# Minibinder mutants against a DUF3168 domain-containing protein

The target is a DUF3168 domain-containing protein from Erythrobacteraceae.

Target sequence: MESALRRTLIAWLRADPMLLGMLNAVEEEAPPAASPPHCAIAASASADWSHKTGRGREVRIALEIVDRGDDPANIRAIADRIEQRIATLAPQQDGFRVVVTQFLRSRAERRRSMVCAVLLEYRFLLLAD

Starting binder sequence: SRKNPSPKQLKEDKRLLEELKDIMQYILDNLSEDDPDAFSKKQIRELFAQIRKFARANIKSQEVMDAFEEAAAEHEEKLEQ

The predicted pose of the binder on its target:
């Protein structure tokens, strides 16, 4: 179910016309081959919360946005749009349902000269179909 | 008001009720203000609100929805003790 959620999330982000205009790539695996700005899943983890049915999973996802430049307004705009887009993810998906979508935290960092990153952390509570 | 569901839909609603009870209990079992991998009380209130919204959209039978609301109230009461 973690793999299905990862694919679903990336496809959902790729389908957003606003993000298509803001990002060179949205990838399931980091680092993307494309030049910044780009977004990818940097890490994910899952845990089973359902001992009776085996149908419940918690999935944690860290999305990494990387941008080039010294103006933080652009990477913040990208992060804001990603958060808005994720908030509209429909509950019914192919093979599972999303019961809870929870934003956990955002972290910003300056990396090398003229490169910055934002890490967006999410928790999803899922039920298999 | 909710319509009378088919027997198949009623069975599906009852299954969903048990799964939503399991989610709410999982969340409560992992309550911690100090563990960033757990759930704080504030987070649990927000998650229970999302679970109620999910239930209202997905449970069709009024009988099962009433049972869900009772279970949700019980879990919220445990949280606030």
């Amino acid at each position: 179910m973690e793999s299905a959620l990862r694919r679903t999330l990336i496809a959902w982000l790729r389908a957003d016309p606003m993000l298509l205009g803001m990002l060179n790539a949205v990838e399931e695996e980091a680092p993307p081959a494309a030049s910044p700005p780009h977004c990818a899943i940097a890490a994910s983890a899952s845990a089973d919360w359902s001992h009776k049915t085996g149908r419940g999973r918690e999935v944690r996802i860290a999305l990494e946005i990387v941008d080039r430049g010294d103006d933080p307004a652009n990477i913040r705009a990208i992060a804001d749009r990603i958060e808005q887009r994720i908030a509209t993810l429909a509950p019914q998906q192919d093979g599972f349902r999303v019961v809870v979508t929870q934003f956990l935290r955002s972290r910003a960092e300056r990396r090398r000269s003229m490169v910055c990153a934002v890490l967006l952390e999410y928790r999803f509570l899922l039920l298999a179909d | 008001s909710r319509k009378n569901p088919s027997p198949k839909q009623l069975k599906e609603d009852k299954r969903l009720l048990e799964e939503l009870k399991d989610i709410m209990q999982y969340i409560l079992d992992n309550l911690s203000e100090d563990d960033p991998d757990a759930f704080s009380k504030k987070q649990i209130r927000e998650l229970f609100a999302q679970i109620r919204k999910f239930a209202r959209a997905n449970i069709k039978s009024q009988e099962v929805m009433d049972a869900f609301e009772e279970a949700a109230a019980e879990h919220e009461e445990k949280l606030e003790q």

All structures here are computed, so every effect on binding is a prediction rather than a measurement.

## Arg15→Glu

For the Arg15→Glu mutant, predicted binding strength stays about level with the starting design, which is the first reference. In the binder's first helix, Arg15 lies against target Arg55, bringing two positive charges together. Glutamate removes that repulsion but finds no lasting partner, so the relief may be offset by the lost packing. Arg15 stays.

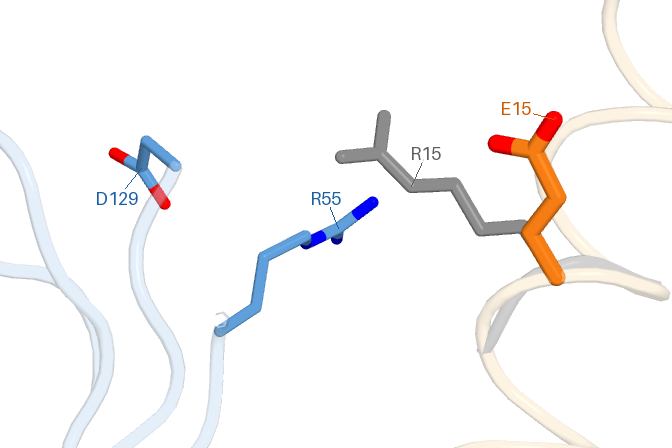
Arg15→Glu near target Arg55 and Asp129, with the old side chain in gray, the new one in orange and target residues in blue. Each close-up shows one of several predicted models, with close polar atoms joined by dashes; the discussion ignores those that don't recur across predictions.

## Ile23→Tyr

The Ile23→Tyr mutant is predicted to bind less avidly than the reference. Ile23, in the first helix, rests on a hydrophobic patch formed by target Trp49, Val99 and Leu127. Tyrosine keeps these contacts, reaches target Leu125 and hydrogen-bonds to the backbone of target Leu126, while binder Phe54 gains contact with target Leu127. Fitting a rigid ring with a polar tip into this patch may cost more than the added contacts return. Ile23 stays.

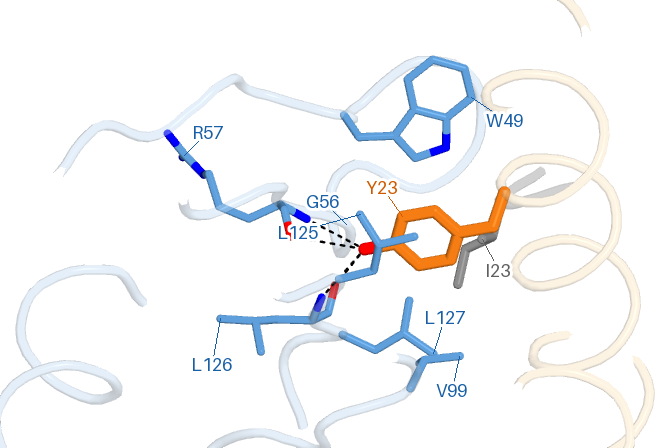
Ile23→Tyr among target Trp49, Val99, Leu125, Leu126 and Leu127.

## Ile51→Arg

Relative to the reference, Ile51→Arg is expected to bind worse. Ile51, in the second helix, sits against target Val100. With arginine, the binder is modeled in a different pose, where the new side chain forms a salt bridge with target Glu29 and a hydrogen bond to the backbone of target Ala30. A long, charged side chain probably suits the nonpolar valine too poorly to hold the original arrangement. The mutation is dropped.

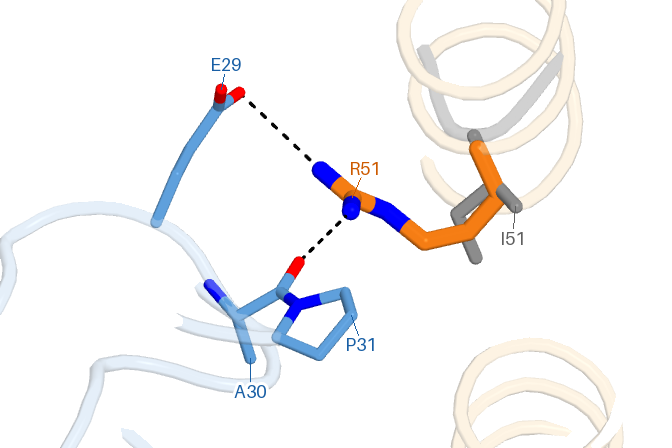
Ile51→Arg near target Glu29, Ala30 and Pro31, with the old binder laid onto the new pose.

## Ile23→Met

Once Ile23→Met is made, the binder is predicted to grip the target more tightly than the reference does. Methionine retains the packing against target Trp49, Val99 and Leu127 and extends it to Leu125. Tyrosine reaches the same residues, so reach alone is not the explanation. More likely, a flexible, nonpolar chain can follow the shape of the patch where a ring cannot. This mutant becomes the reference.

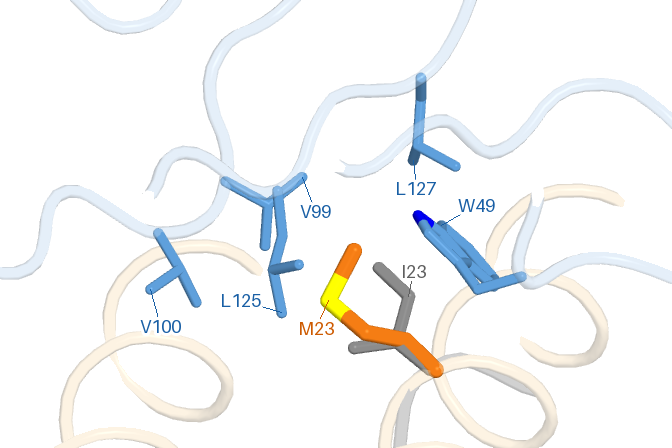
Ile23→Met among target Trp49, Val99, Val100, Leu125 and Leu127.

## Asp13→Ser

Taken on its own, Asp13→Ser appears to favor binding in the models. Neither residue at this first-helix position makes a persistent contact with the target, so the contacts do not explain the gain. Removing a negative charge might act indirectly, through the binder's own conformation or overall charge. Ser13 is carried forward with Met23.

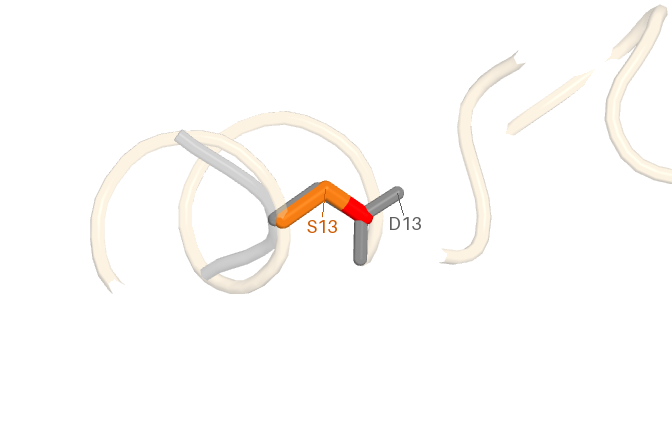
Asp13→Ser, with no target residue close enough to be drawn.

## Leu47→Asn

For the Leu47→Asn mutant, the computed strength of binding grows. Leu47, in the second helix, lies against target Val100 and Gln102. Asparagine still meets Val100, and its amide hydrogen-bonds to Gln102. Nearby, binder Phe39 gains packing against target Glu58 and Leu125, and the backbone of binder Gln43 bonds to target Gln102. A more compact side chain may let this part of the binder settle against a partly polar surface. The reference now carries Ser13, Met23 and Asn47.

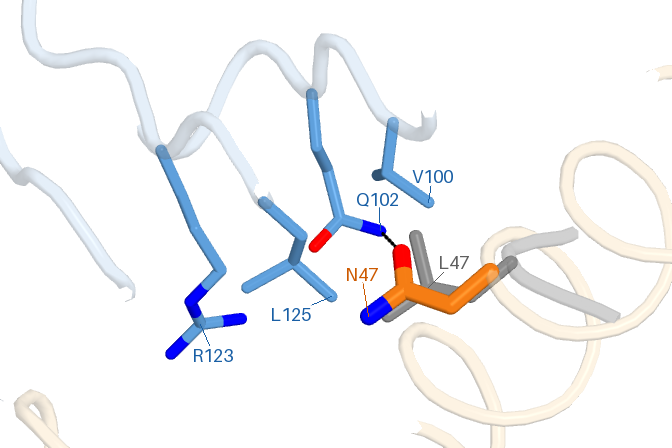
Leu47→Asn beside target Val100, Gln102, Arg123 and Leu125.

## Leu16→Val

The Leu16→Val mutant is expected to bind about as well as the reference. Leu16, in the first helix, only grazes target Arg97 and Leu127, and valine just brushes Arg97. Binder Arg15 picks up a hydrogen bond to the backbone of target Ala128, without evident benefit. There seems to be little packing to lose at this peripheral position. Leu16 stays.

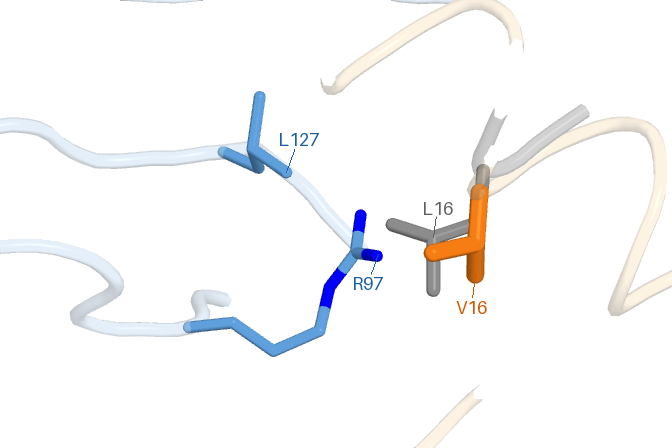
Leu16→Val near target Arg97 and Leu127.

## Tyr26→Ile

Relative to the reference, Tyr26→Ile is predicted to bind worse. From the first helix, Tyr26 lies against target Trp49 and Glu58 and hydrogen-bonds to the glutamate. Isoleucine keeps Trp49 but trades Glu58 for target Ser50 and His51, which binder Asp22 now also contacts. Meanwhile, binder Phe39 loses target Glu58 and Leu125, and binder Gln43 loses its bond to target Arg123. Tyrosine probably fits because it offers both a ring for the tryptophan and a hydroxyl for the carboxylate. It is retained.

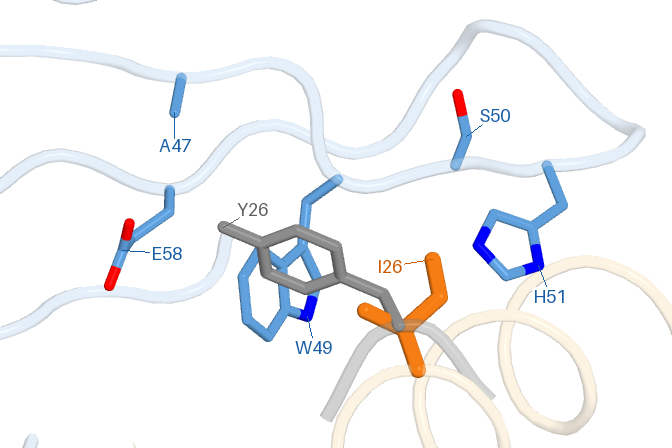
Tyr26→Ile beside target Trp49, Ser50, His51 and Glu58.

## Gln50→Met

On its own, Gln50→Met appears neutral for modeled binding. Gln50, in the second helix, touches target Val100 and hydrogen-bonds to the backbone of target Thr101. Methionine packs against both, perhaps making up for the missing bond. Elsewhere, binder Asp22 gains target His51, while binder Arg15 loses its packing with target Arg55 and binder Gln43 its bond to target Arg123. The reference keeps Gln50.

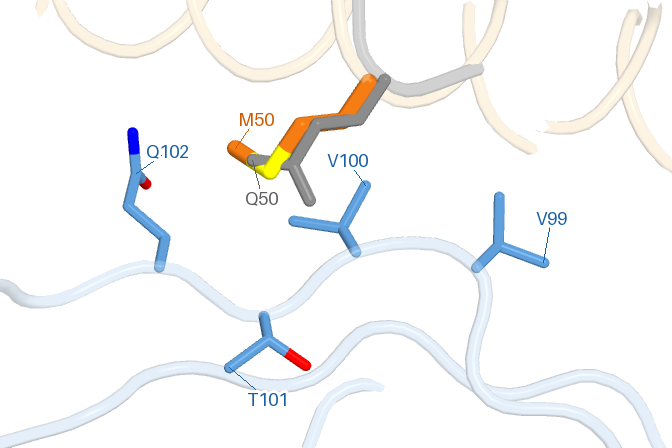
Gln50→Met beside target Val99, Val100, Thr101 and Gln102.

## Asn47→Val

For the Asn47→Val mutant, predicted binding strength holds roughly steady. Valine keeps the contact with target Val100 but cannot hydrogen-bond to target Gln102. Binder Leu20 also leaves target Val99, and the bond from binder Gln43 to target Arg123 disappears. Since valine does about as well without the amide, asparagine's advantage over leucine may owe more to smaller size than to hydrogen bonding. Asn47 stays.

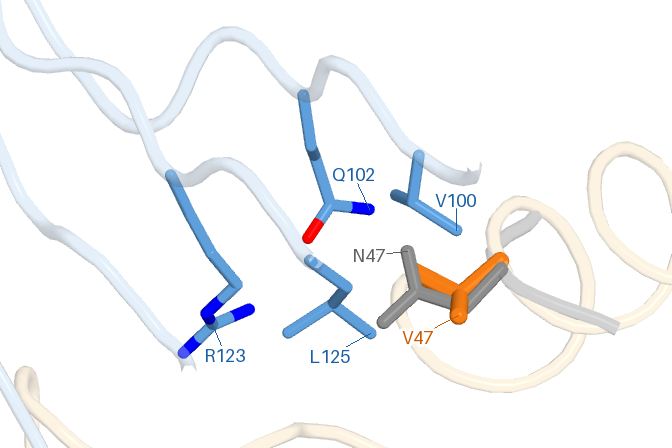
Asn47→Val beside target Val100, Gln102, Arg123 and Leu125.

## Pro36→Tyr

The Pro36→Tyr mutant is expected to bind less avidly than the reference. Pro36 lies in the loop between the first two helices, where its backbone accepts a hydrogen bond from target Arg105. Tyrosine has no stable contact with the target. Proline restricts the backbone, and that stiffness may be what presents its carbonyl to the arginine. The mutation is not kept.

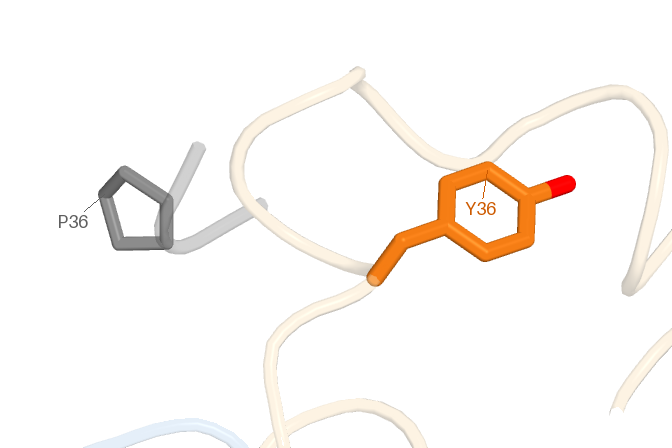
Pro36→Tyr, with the old binder laid onto the new pose and no target residue near enough to draw.

## Asp22→Glu

Compared with the reference, Asp22→Glu is predicted to bind about the same. Asp22, in the first helix, only skims target Trp49. The longer glutamate packs against target Trp49 and Ser50 and hydrogen-bonds to target Thr53 and the backbone of His51 and Lys52, while binder Phe39 loses target Glu58. Polar bonds at the rim of an interface compete with water, which may be why these add so little. Asp22 stays.

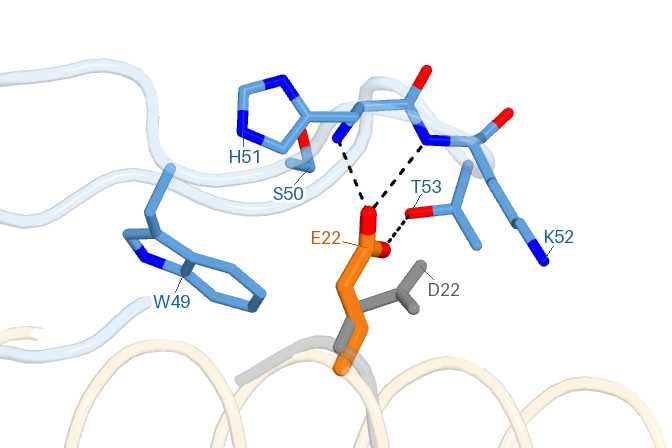
Asp22→Glu beside target Trp49, Ser50, His51, Lys52 and Thr53.

## Asp22→Leu

With Asp22→Leu in place, the binder is expected to grip about as tightly as the reference does. Leucine makes only glancing contact with target Trp49 and Ser50. Binder Glu19 exchanges its salt bridge to target Arg97 for a hydrogen bond to target Thr53. The packing of binder Arg15 on target Arg55 and the bond from binder Gln43 to target Arg123 also lapse. Position 22 seems to tolerate acidic and nonpolar residues alike, and the reference is unchanged.

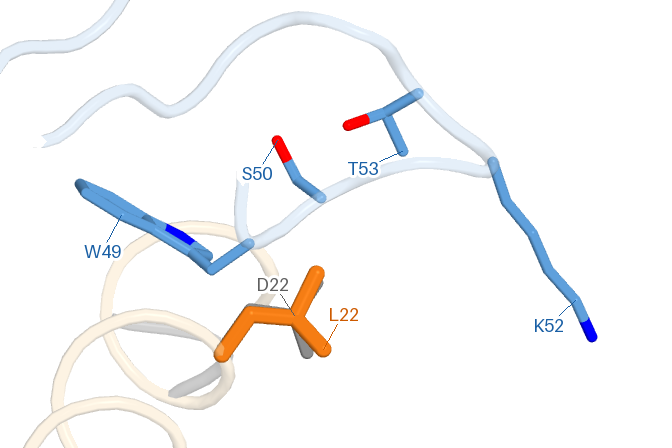
Asp22→Leu near target Trp49, Ser50, Lys52 and Thr53.

## Glu19→Gln

Taken alone, Glu19→Gln appears to leave predicted binding much as it is. In the reference, this first-helix glutamate forms a salt bridge with target Arg97 and leans on target Leu127. Glutamine, similar in shape but uncharged, keeps only the packing, and binder Arg15 no longer sits against target Arg55. Either the salt bridge contributes little, or separating the two arginines compensates for it. Glu19 stays.

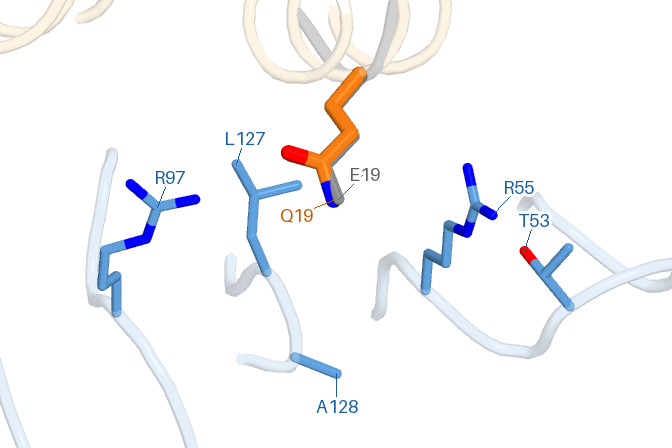
Glu19→Gln near target Arg55, Arg97 and Leu127.

## Pro36→Val

For the Pro36→Val mutant, the computed strength of binding shrinks. Like tyrosine, valine loses the backbone bond to target Arg105 and finds no replacement. Binder Glu19, Leu20 and Asp37 also lose contacts with target Arg97, Val99 and Arg60, respectively, although binder Asp22 now packs against target Trp49 and binder Asn47 bonds to target Arg123. A small and a large substitute both fall short, which suggests that proline's backbone geometry is what matters. Pro36 is retained.

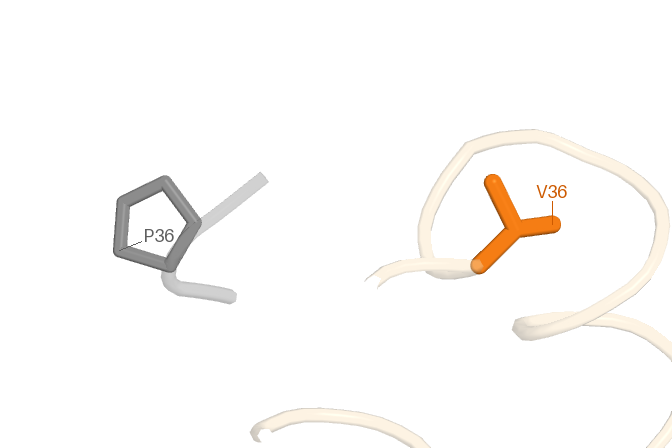
Pro36→Val, with the old binder overlaid on the new pose and no target residue within drawing range.

## Ala38→Glu

The Ala38→Glu mutant is predicted to bind less avidly than the reference. The backbone of Ala38, in the same loop, hydrogen-bonds to target Arg123. Glutamate might seem a natural partner for arginine, yet it makes no lasting contact. Binder Pro36, Asp37 and Leu20 also lose their hold on target Arg105, Arg60 and Val99, respectively. New contacts from binder Asp22, Tyr26 and Asn47 to target Trp49, Leu125 and Arg123, in that order, do not make up the difference. The larger, charged side chain probably displaces the loop, and Ala38 stays.

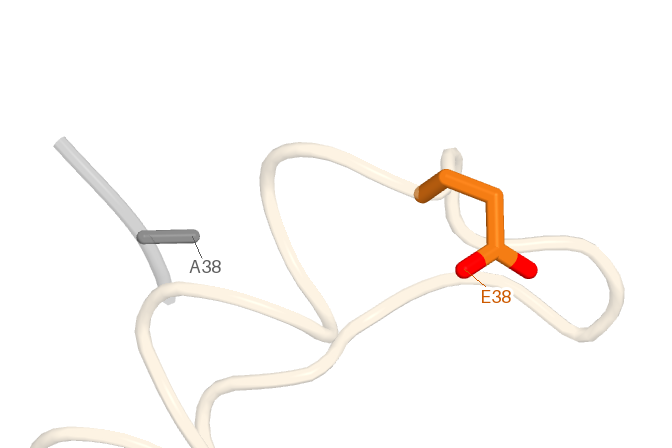
Ala38→Glu, with the old binder laid onto the new pose and no target residue close enough to show.

## The final design

The best design overall is Asp13→Ser + Ile23→Met + Leu47→Asn. It is predicted to bind far better than the starting design, and its interface is modeled with confidence.

Final binder sequence: SRKNPSPKQLKESKRLLEELKDMMQYILDNLSEDDPDAFSKKQIRENFAQIRKFARANIKSQEVMDAFEEAAAEHEEKLEQ

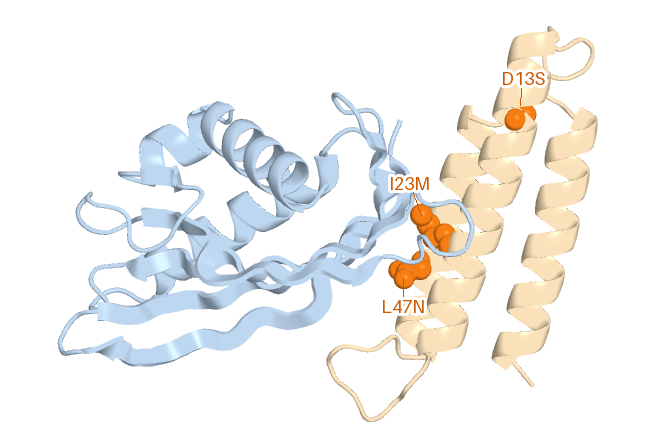
The final complex, with the target in pale blue, the binder in pale orange and the side chains of binder Ser13, Met23 and Asn47 as orange spheres.

## What this target wants from a binder

The predictions favor nonpolar cover for the target's strand residues Trp49, Val99, Leu125 and Leu127. On the binder's first helix, flexible Met23 spans this patch, flanked by Leu20 and Ile27, while Tyr26 supplies a ring for target Trp49 and a hydroxyl for target Glu58. On the second helix, they favor hydrophobic Ile51 and a compact residue at 47, asparagine or valine, against target Val100. Binder Phe54, which is not varied here, covers target Pro91, Arg97 and Val99.

The binder's loop meets target Arg105 and Arg123 through backbone hydrogen bonds, and the models favor keeping Pro36 and a small Ala38 there, with Phe39 packed alongside. They also prefer serine to aspartate at binder position 13, for no reason visible in the contacts.

The substitutions tried at binder positions 15, 16, 19, 22 and 50 make little predicted difference, even when they add hydrogen bonds. The changes the predictions disfavor are tyrosine at 23, isoleucine at 26, arginine at 51, glutamate at 38 and replacing the loop's proline.